A helix that carries leucines and methionine alongside lysines and glutamate poses an awkward chemical problem: a binder has to cover the greasy side chains without stranding the charged ones away from water or a partner. Such a helix forms most of the site here, on a UPF0033 domain-containing protein from Gammaproteobacteria, and the binder is a nanobody.

Target sequence: MAERILDASGLRCPMPLLKTKLELSSMLPGEELEVIATDAGSARDIPAFLKLSKHQLVSSTEADGCFRFVIKCGG

Starting nanobody: QLQLVESGGGLVQAGGSLRLSCTASGSADAMGWFRQGPGKEREFVASIPLTQGSIYYVDSVKGRFTISRDNAKNTLYLQMNSLKSEDTAVYYCAAWVVTRRGTTEHWGKGTRVTVSS

Predicted starting complex, target first:
């Protein structure tokens, strides 16, 4: 289970992505971050960012307009 | 506490230019500008990282506004050209500081920009 949760719900693009990047920069490799977002652009932008990064998208779920990403920090 | 002081707001005619400044009391890992127009929610305008990362702009200001910073002076700038009446707002400086326990968020008191038609 992720120890750190970033609640970015209600925030519009690019704020969920920006906060995700900042949070990950403070984490050690192997630590997990759960990001909660409600912005549709974030559903596209966060996974796209992760594909180009050292971080791993562990899971991605959507329910009732809420997107949840679990990310493993890659350093 | 990181303190942010905005300046440079004022009254300007449509088509004009203004340059906003924000001086921070210390270093921040990212800084940005938000604005709140009359009767509207606060909205993102632009952000710039201190180190790695991308500069972001809201679509409505792309090509007209330029965010920059002077790291030696801990000062953030927003050059606003081709101003429109819809740019009328209180502009807020924001900063994010990354710590081992997470990211802290800091806000200035705002500077008012009024664009007259």

All structures and outcomes here are computed predictions, assessed at the interface, and none is measured. Numbering runs sequentially along each chain, without an antibody scheme. Every mutation is in the binder and is made on the current lead, the best design up to that point.

## Design 1: Val98 to Trp

Val98, in the binder's third hypervariable loop, rests against target Leu22 and Ser26. Under its mutation to Trp, predicted affinity goes down. The variant cannot be placed on the target with confidence, so there are no new contacts to inspect, but the indole is probably too large for the space valine occupies.

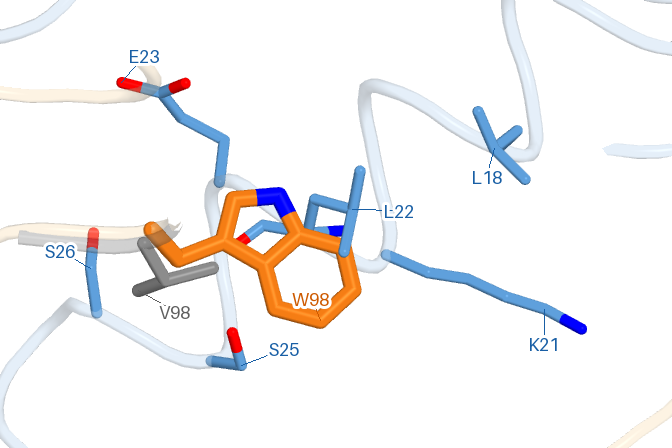
Val98 to Trp, laid onto the earlier pose, with the old side chain gray, the new one orange and target residues, including Leu22, Ser25 and Ser26, blue. Dashes in these pictures mark polar contacts in a single prediction; the text follows the consensus of the predictions, so the two can differ.

## Design 2: Positions 47, 100 and 103

This design combines Ser47 to Glu, Arg100 to Tyr and Thr103 to Tyr. Ser47 grazes target Leu18, Arg100 makes a backbone hydrogen bond to target Arg4 despite their like charges, and Thr103 hydrogen-bonds to target Glu23. With all three, the binder's modelled hold loosens. No reliable pose emerges, and the blame cannot be assigned to any one mutation.

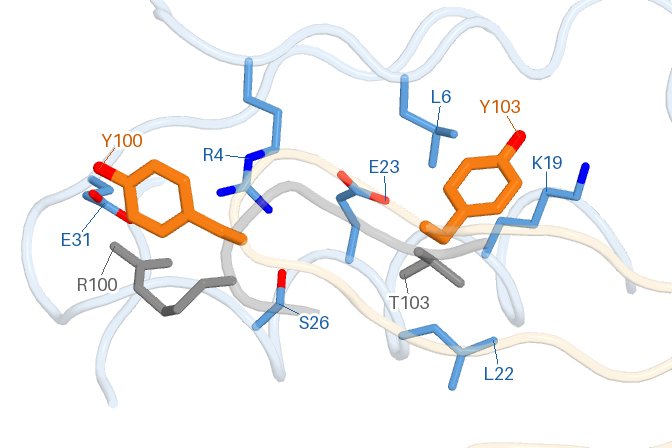
Thr103 to Tyr and Arg100 to Tyr, laid onto the earlier pose, near target Arg4, Lys19, Leu22 and Glu23.

## Design 3: Positions 96, 99 and 100

Here Trp96 to Tyr comes with Thr99 to Arg and Arg100 to Gly. Trp96 covers target Met15, Leu18 and Leu22, Thr99 brushes target Ser26, and Arg100 has its backbone bond to target Arg4. Introduced together, the mutations are a setback for predicted binding, and the pose becomes uncertain. A smaller ring over the hydrophobic patch is a plausible cause, though the added charge at 99 or the flexible glycine could also contribute.

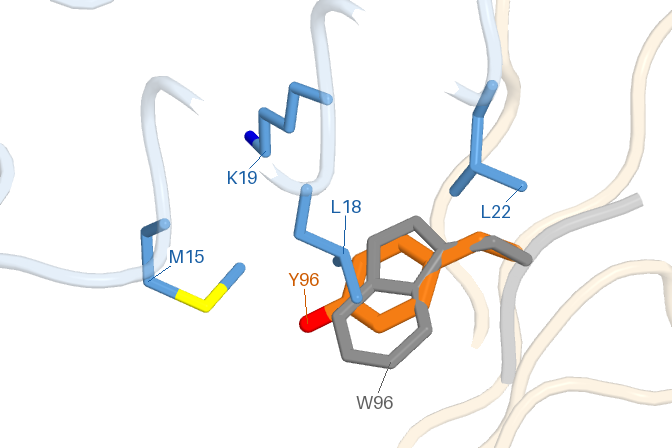
Trp96 to Tyr, laid onto the earlier pose, with target Met15, Leu18, Lys19 and Leu22.

## Design 4: Pro49 to Asp

Binder Pro49 has no consistent contact with the target. Under Pro49 to Asp, computed affinity goes up, and this becomes the current lead. The aspartate has no steady partner in this model either, so the contacts do not explain the gain.

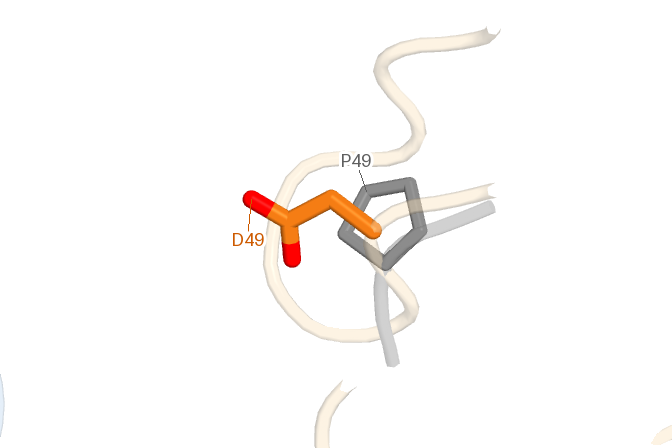
Pro49 to Asp, with no target residue close enough to draw.

## Design 5: Thr103 to Gln

In the current lead, Thr103 holds target Glu23 through both backbone and side-chain hydrogen bonding. With Gln there, the predicted hold loosens sharply, and the binder finds no dependable placement. A flexible polar amide may be a poor substitute for threonine, which offers its hydroxyl on a compact, partly nonpolar frame.

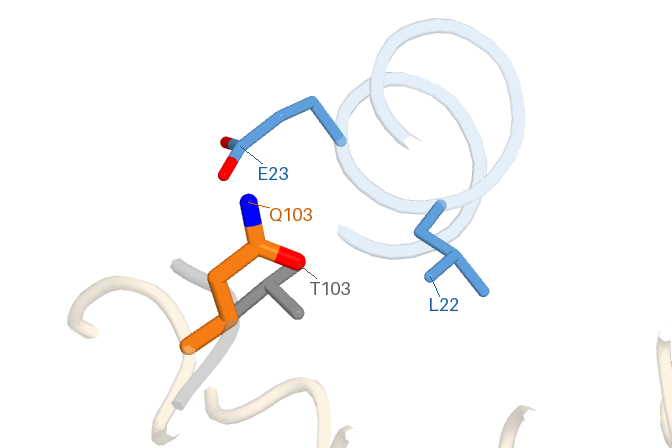
Thr103 to Gln, laid onto the earlier pose, beside target Leu22 and Glu23.

## Design 6: Tyr56 to Ile

Binder Tyr56 lies against target Pro14 and hydrogen-bonds to target Lys21. Introduced here, Ile is a large setback for modelled binding. The resulting pose is too doubtful to interpret. Aromatic rings generally sit well on proline, and isoleucine probably suffers for having neither that flat face nor a hydroxyl.

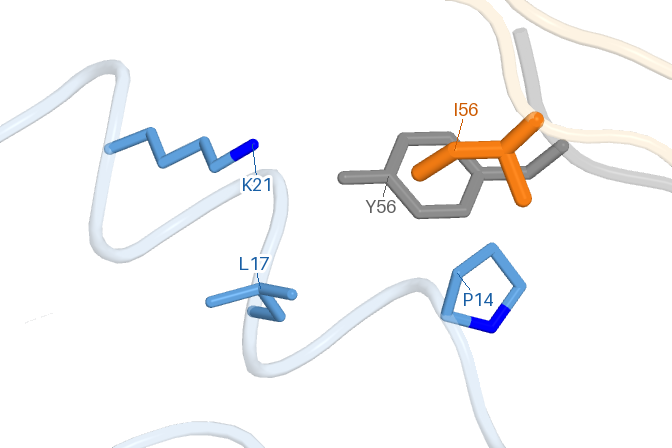
Tyr56 to Ile, with target Pro14, Leu17 and Lys21.

## Design 7: Val98 to Leu

Val98 still sits on target Leu22 and Ser26, and leucine adds just one carbon. Under this mutation, predicted affinity falls steeply, leaving no trustworthy pose. Hydrophobicity alone seems insufficient, and the position may depend on valine's short, beta-branched shape.

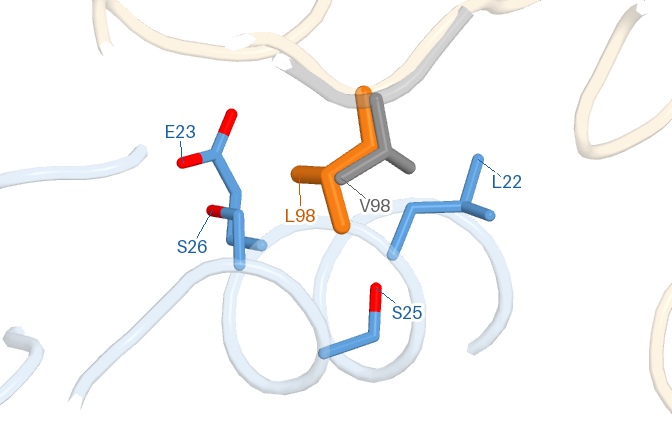
Val98 to Leu, laid onto the earlier pose, with target Leu22, Glu23, Ser25 and Ser26.

## Design 8: Tyr56 to Met

Methionine puts a flexible chain in place of the tyrosine that meets target Pro14 and Lys21. With it, the computed hold loosens, though less than with isoleucine. The binder's placement is again unsure. Methionine may adapt to the proline somewhat better, but it too lacks the ring and hydroxyl.

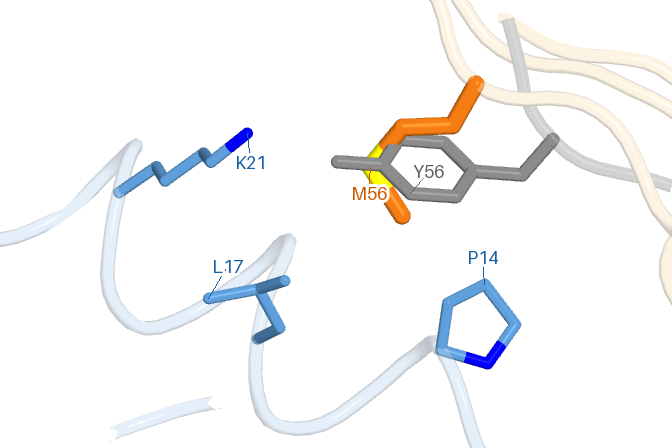
Tyr56 to Met, with target Pro14, Leu17 and Lys21.

## Design 9: Val98 to Tyr

This mutation puts a phenol ring where Val98 meets target Leu22 and Ser26. It is a large setback for predicted binding, and no convincing complex results. Trp, Leu and Tyr differ in chemistry but all exceed valine in size, which suggests limited room, although the penalty does not simply track bulk.

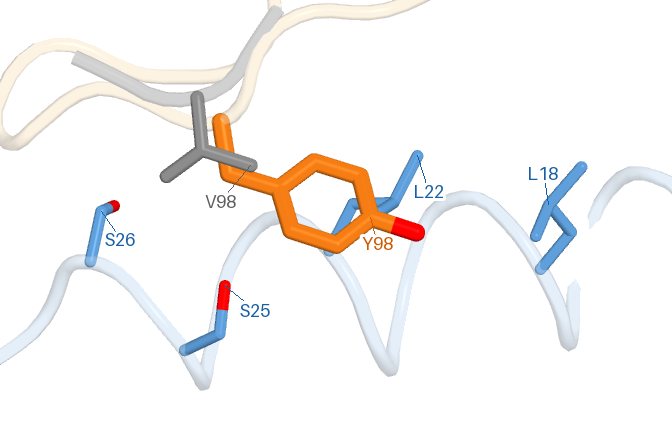
Val98 to Tyr, laid onto the earlier pose, with target Leu18, Leu22, Ser25 and Ser26.

## Design 10: Ser47 to Trp

Binder Ser47 only just reaches target Leu18. Under Ser47 to Trp, predicted affinity goes up, and the current lead now carries Trp47 with Asp49. The indole spreads across target Met15, Leu18 and Leu22, and binder Phe44 also gains contact with that Leu18. The extra hydrophobic burial apparently outweighs the loss of the backbone bond between Thr103 and target Glu23.

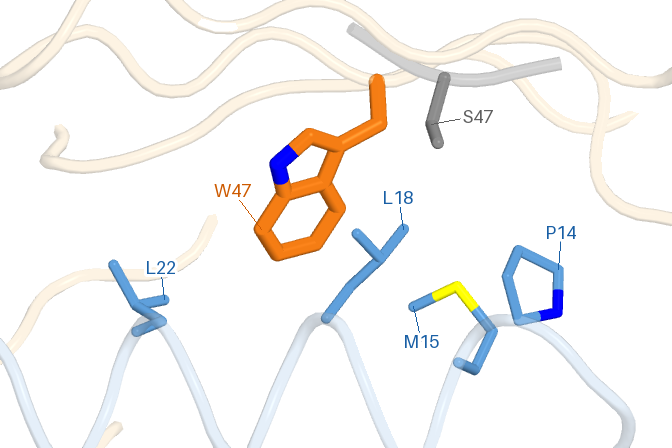
Ser47 to Trp, with target Pro14, Met15, Leu18 and Leu22.

## Design 11: Positions 29, 47 and 103

Asp29 to Asn, Trp47 back to Ser and Thr103 to Tyr are made together. Beforehand, Asp29 skims target Leu22, Trp47 covers the hydrophobic patch, and Thr103 hydrogen-bonds to target Glu23. With these mutations the modelled hold tightens, and all three pass into the current lead.

The pose shifts, and Tyr103 lies along target Lys19, Leu22 and Glu23, while Asn29 and Ser47 make only glancing contact. Trp96 picks up target Leu18, Val98 reaches target Ser25, and Gly102 gains a backbone hydrogen bond to target Ser26. In exchange, binder Ala30 leaves target Leu22, Phe44 leaves target Leu18, and Glu41 loses a salt bridge to target Arg12. The third loop seems better seated, but this design alone cannot say which mutation is responsible.

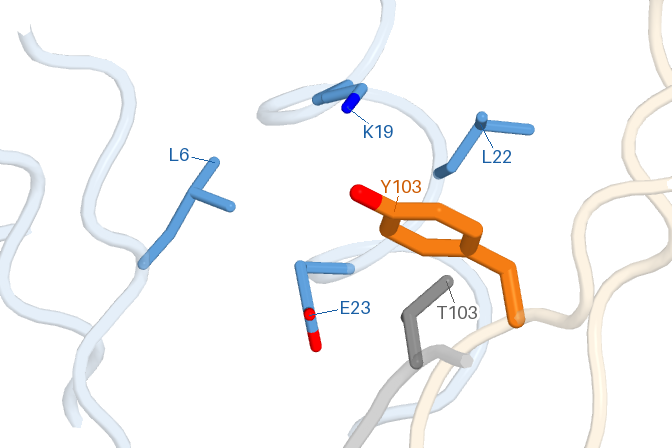
Thr103 to Tyr, with target Leu6, Lys19, Leu22 and Glu23.

## Design 12: Positions 52, 101 and 102

The mutations are Gln52 to Asp, Arg101 to Tyr and Gly102 to Ser. Gln52 lightly touches target Lys21, while Arg101 and Gly102 make backbone hydrogen bonds to target Arg4 and Ser26, respectively. Under the combination, computed affinity drops a long way.

Asp52 forms a salt bridge with target Lys21, binder Ser54 bonds to the same lysine, and Ala30 returns to target Leu22. However, Tyr101 and Ser102 have no steady contacts, Val98 leaves target Ser25 and Ser26, and Arg100 comes close to the like charge of target Arg4. Disengagement of this stretch of loop probably costs more than the new bonds repay.

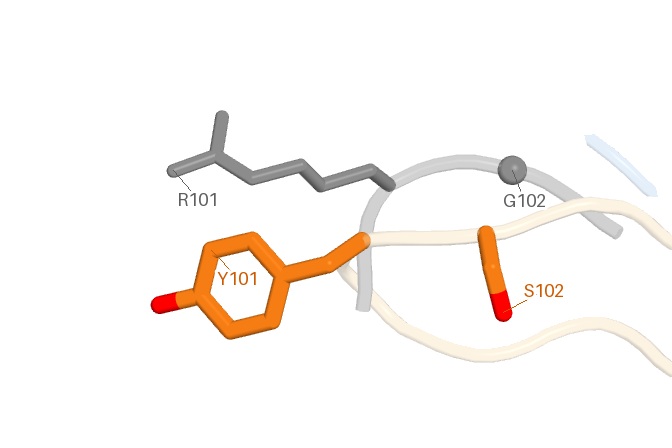
Gly102 to Ser and Arg101 to Tyr, with the old binder laid onto the new pose and no target residue close enough to draw.

## Design 13: Tyr103 to Thr

This single reversion removes the ring that lies on target Lys19, Leu22 and Glu23. With it, the predicted hold loosens. Thr103 touches target Leu22 and recovers its hydrogen bonds to Glu23, and Arg100 regains its backbone bond to target Arg4, but Val98 loses target Ser25 and Gly102 its bond to target Ser26. Tyrosine's broad contact, presumably with the carbon stems of the charged residues, appears worth more than threonine's polar bonds.

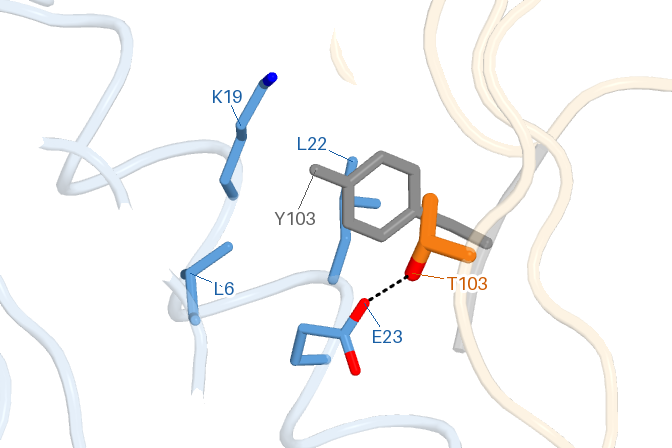
Tyr103 to Thr, with target Leu6, Lys19, Leu22 and Glu23.

## Design 14: Asn29 to Asp

Asn29 makes only marginal contact with target Leu22, and aspartate restores a negative charge with almost the same shape. Introduced into this binder, it is a large setback for predicted binding, and the pose is no longer well defined. So slight a contact does not explain the loss. The charge may be costly to desolvate in the shifted pose, or may alter the binder's own loop.

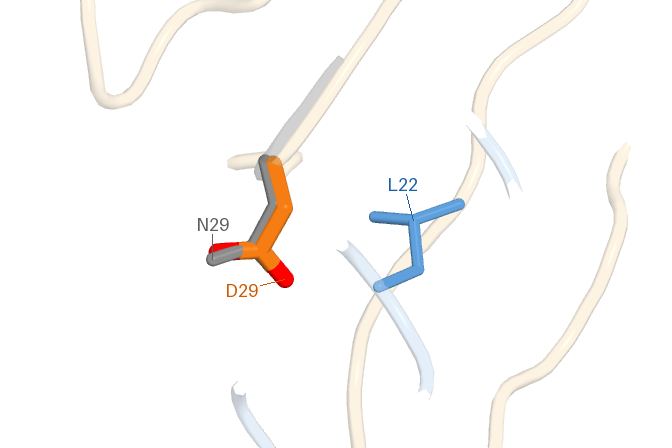
Asn29 to Asp, laid onto the earlier pose, beside target Leu22.

## Design 15: Tyr103 to Asn

A small amide now replaces the ring spanning target Lys19, Leu22 and Glu23. Under this mutation, modelled affinity goes down heavily. Asn103 offers only a hydrogen bond to target Glu23. Although Ala30 regains target Leu22, Val98 again loses target Ser25 and Gly102 its bond to target Ser26. The order of Tyr, then Thr, then Asn suggests that nonpolar contact matters here, consistent with glutamine's poor showing.

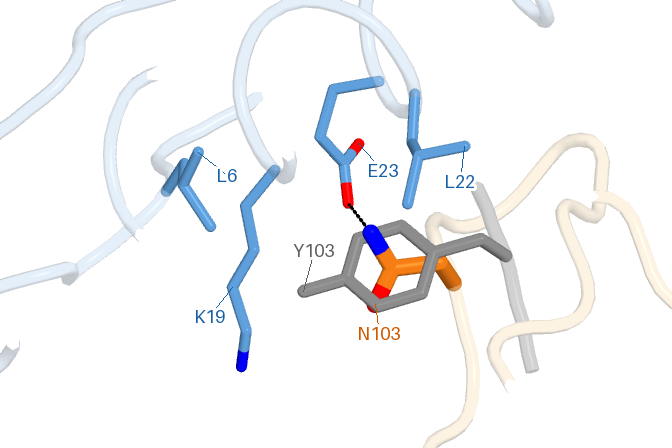
Tyr103 to Asn, with target Leu6, Lys19, Leu22 and Glu23.

## Design 16: Arg100 to Trp

In the current lead, Arg100 merely brushes target Arg4 and Ser26. With Trp there, the computed hold loosens. The indole only grazes target Ser26, while binder Tyr56 gains contact with target Leu17. These contacts give no clear reason, though a large ring with little to cover may be a liability.

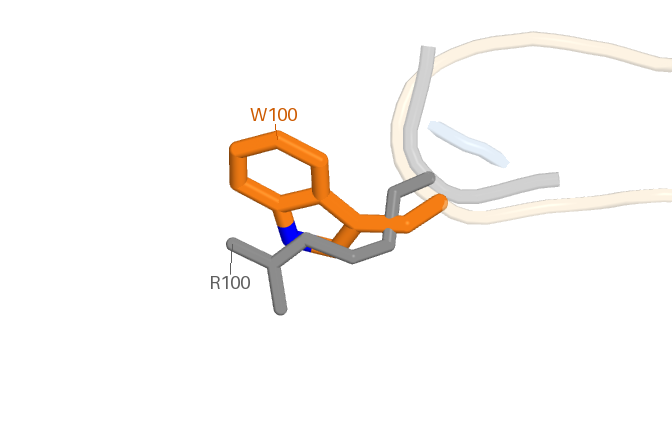
Arg100 to Trp, with no target residue close enough to draw.

## Design 17: Gly102 to Lys

Gly102 contributes a backbone hydrogen bond to target Ser26. Introduced here, Lys is a roughly neutral change for predicted binding, and the current lead keeps its glycine. The bond gives way to a faint contact and Tyr103 loses target Lys19, but Arg101 now leans on target Leu28 and forms a salt bridge with target Glu31. The gains and losses seem to cancel.

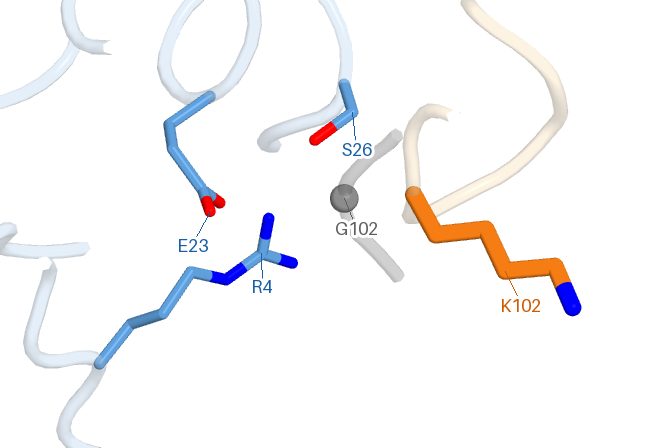
Gly102 to Lys, with target Arg4, Glu23 and Ser26.

## Design 18: Arg100 to Tyr

Tyrosine replaces the arginine at the fringe of target Arg4 and Ser26. Under this mutation, predicted affinity goes down. Tyr100 finds no lasting contact, and the rest of the interface offers no explanation. As with tryptophan, an aromatic side chain may suit this peripheral position less well than a readily solvated one.

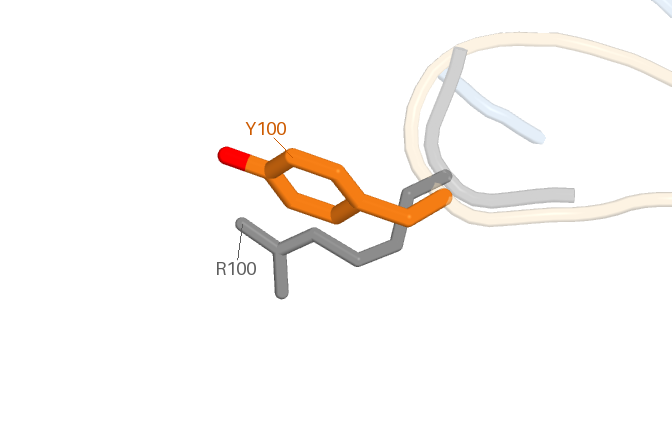
Arg100 to Tyr, with no target residue close enough to draw.

## Design 19: Gln52 to Asp

Gln52, which just reaches target Lys21, is now mutated on its own. With Asp there, the modelled hold tightens, and this becomes the current lead. Asp52 forms a salt bridge with that lysine, the likely source of the gain. The loss in design 12 therefore points to Arg101 to Tyr, Gly102 to Ser or their combination.

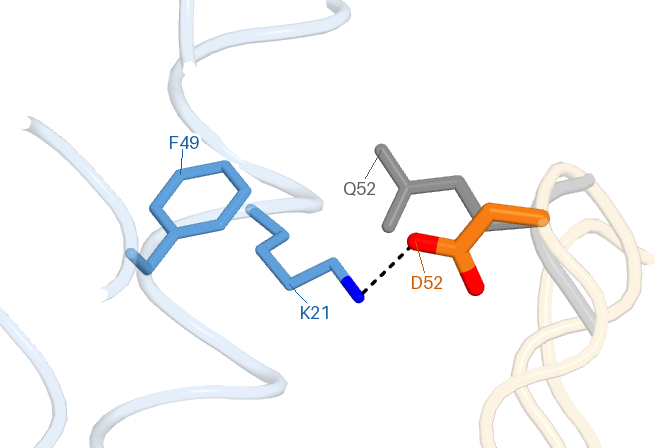
Gln52 to Asp, with target Lys21 and Phe49.

## What the predictions favor

Design 19 is the best of the series, with predicted binding far better than that of the start. It carries Asp29 to Asn, Pro49 to Asp, Gln52 to Asp and Thr103 to Tyr, and its interface is modelled with confidence.

Final nanobody: QLQLVESGGGLVQAGGSLRLSCTASGSANAMGWFRQGPGKEREFVASIDLTDGSIYYVDSVKGRFTISRDNAKNTLYLQMNSLKSEDTAVYYCAAWVVTRRGYTEHWGKGTRVTVSS

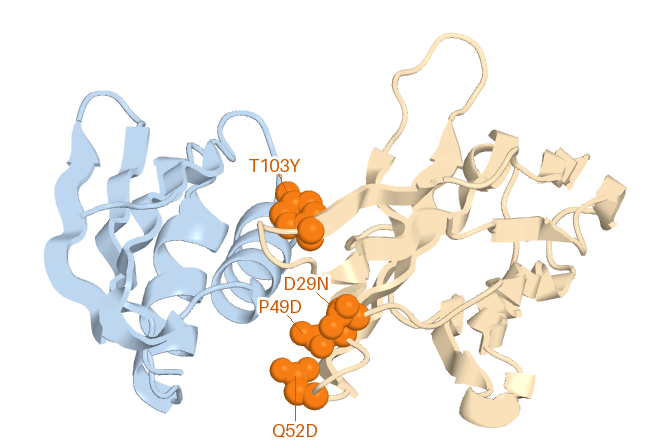
The whole final complex, with the target pale blue, the binder pale orange and the side chains that differ from the start as orange spheres.

The predictions favor an aromatic cover for the target's hydrophobic face. Binder Trp96 lies over target Met15, Leu18 and Leu22, with binder Phe34 and Phe44 also meeting that methionine. Tyr56 covers target Pro14 and Leu17, and Tyr103 covers target Lys19, Leu22 and Glu23. Position 98 does best with compact valine, against target Leu22, Ser25 and Ser26. Trp47 helps in an earlier background but is untested alongside Tyr103.

Around this core, the models favor carboxylates near target Lys21, which in the final complex forms salt bridges with both Asp52 and Asp49, although the latter has no steady partner when first introduced. They also favor neutral Asn at binder position 29, and an Arg100, Arg101 and Gly102 segment that makes backbone bonds to target Arg4 and Ser26.

The binder changes they disfavor are larger side chains at 98, aliphatic replacements at 56, polar amides at 103, aromatics at 100 and, in the shifted pose, aspartate at 29.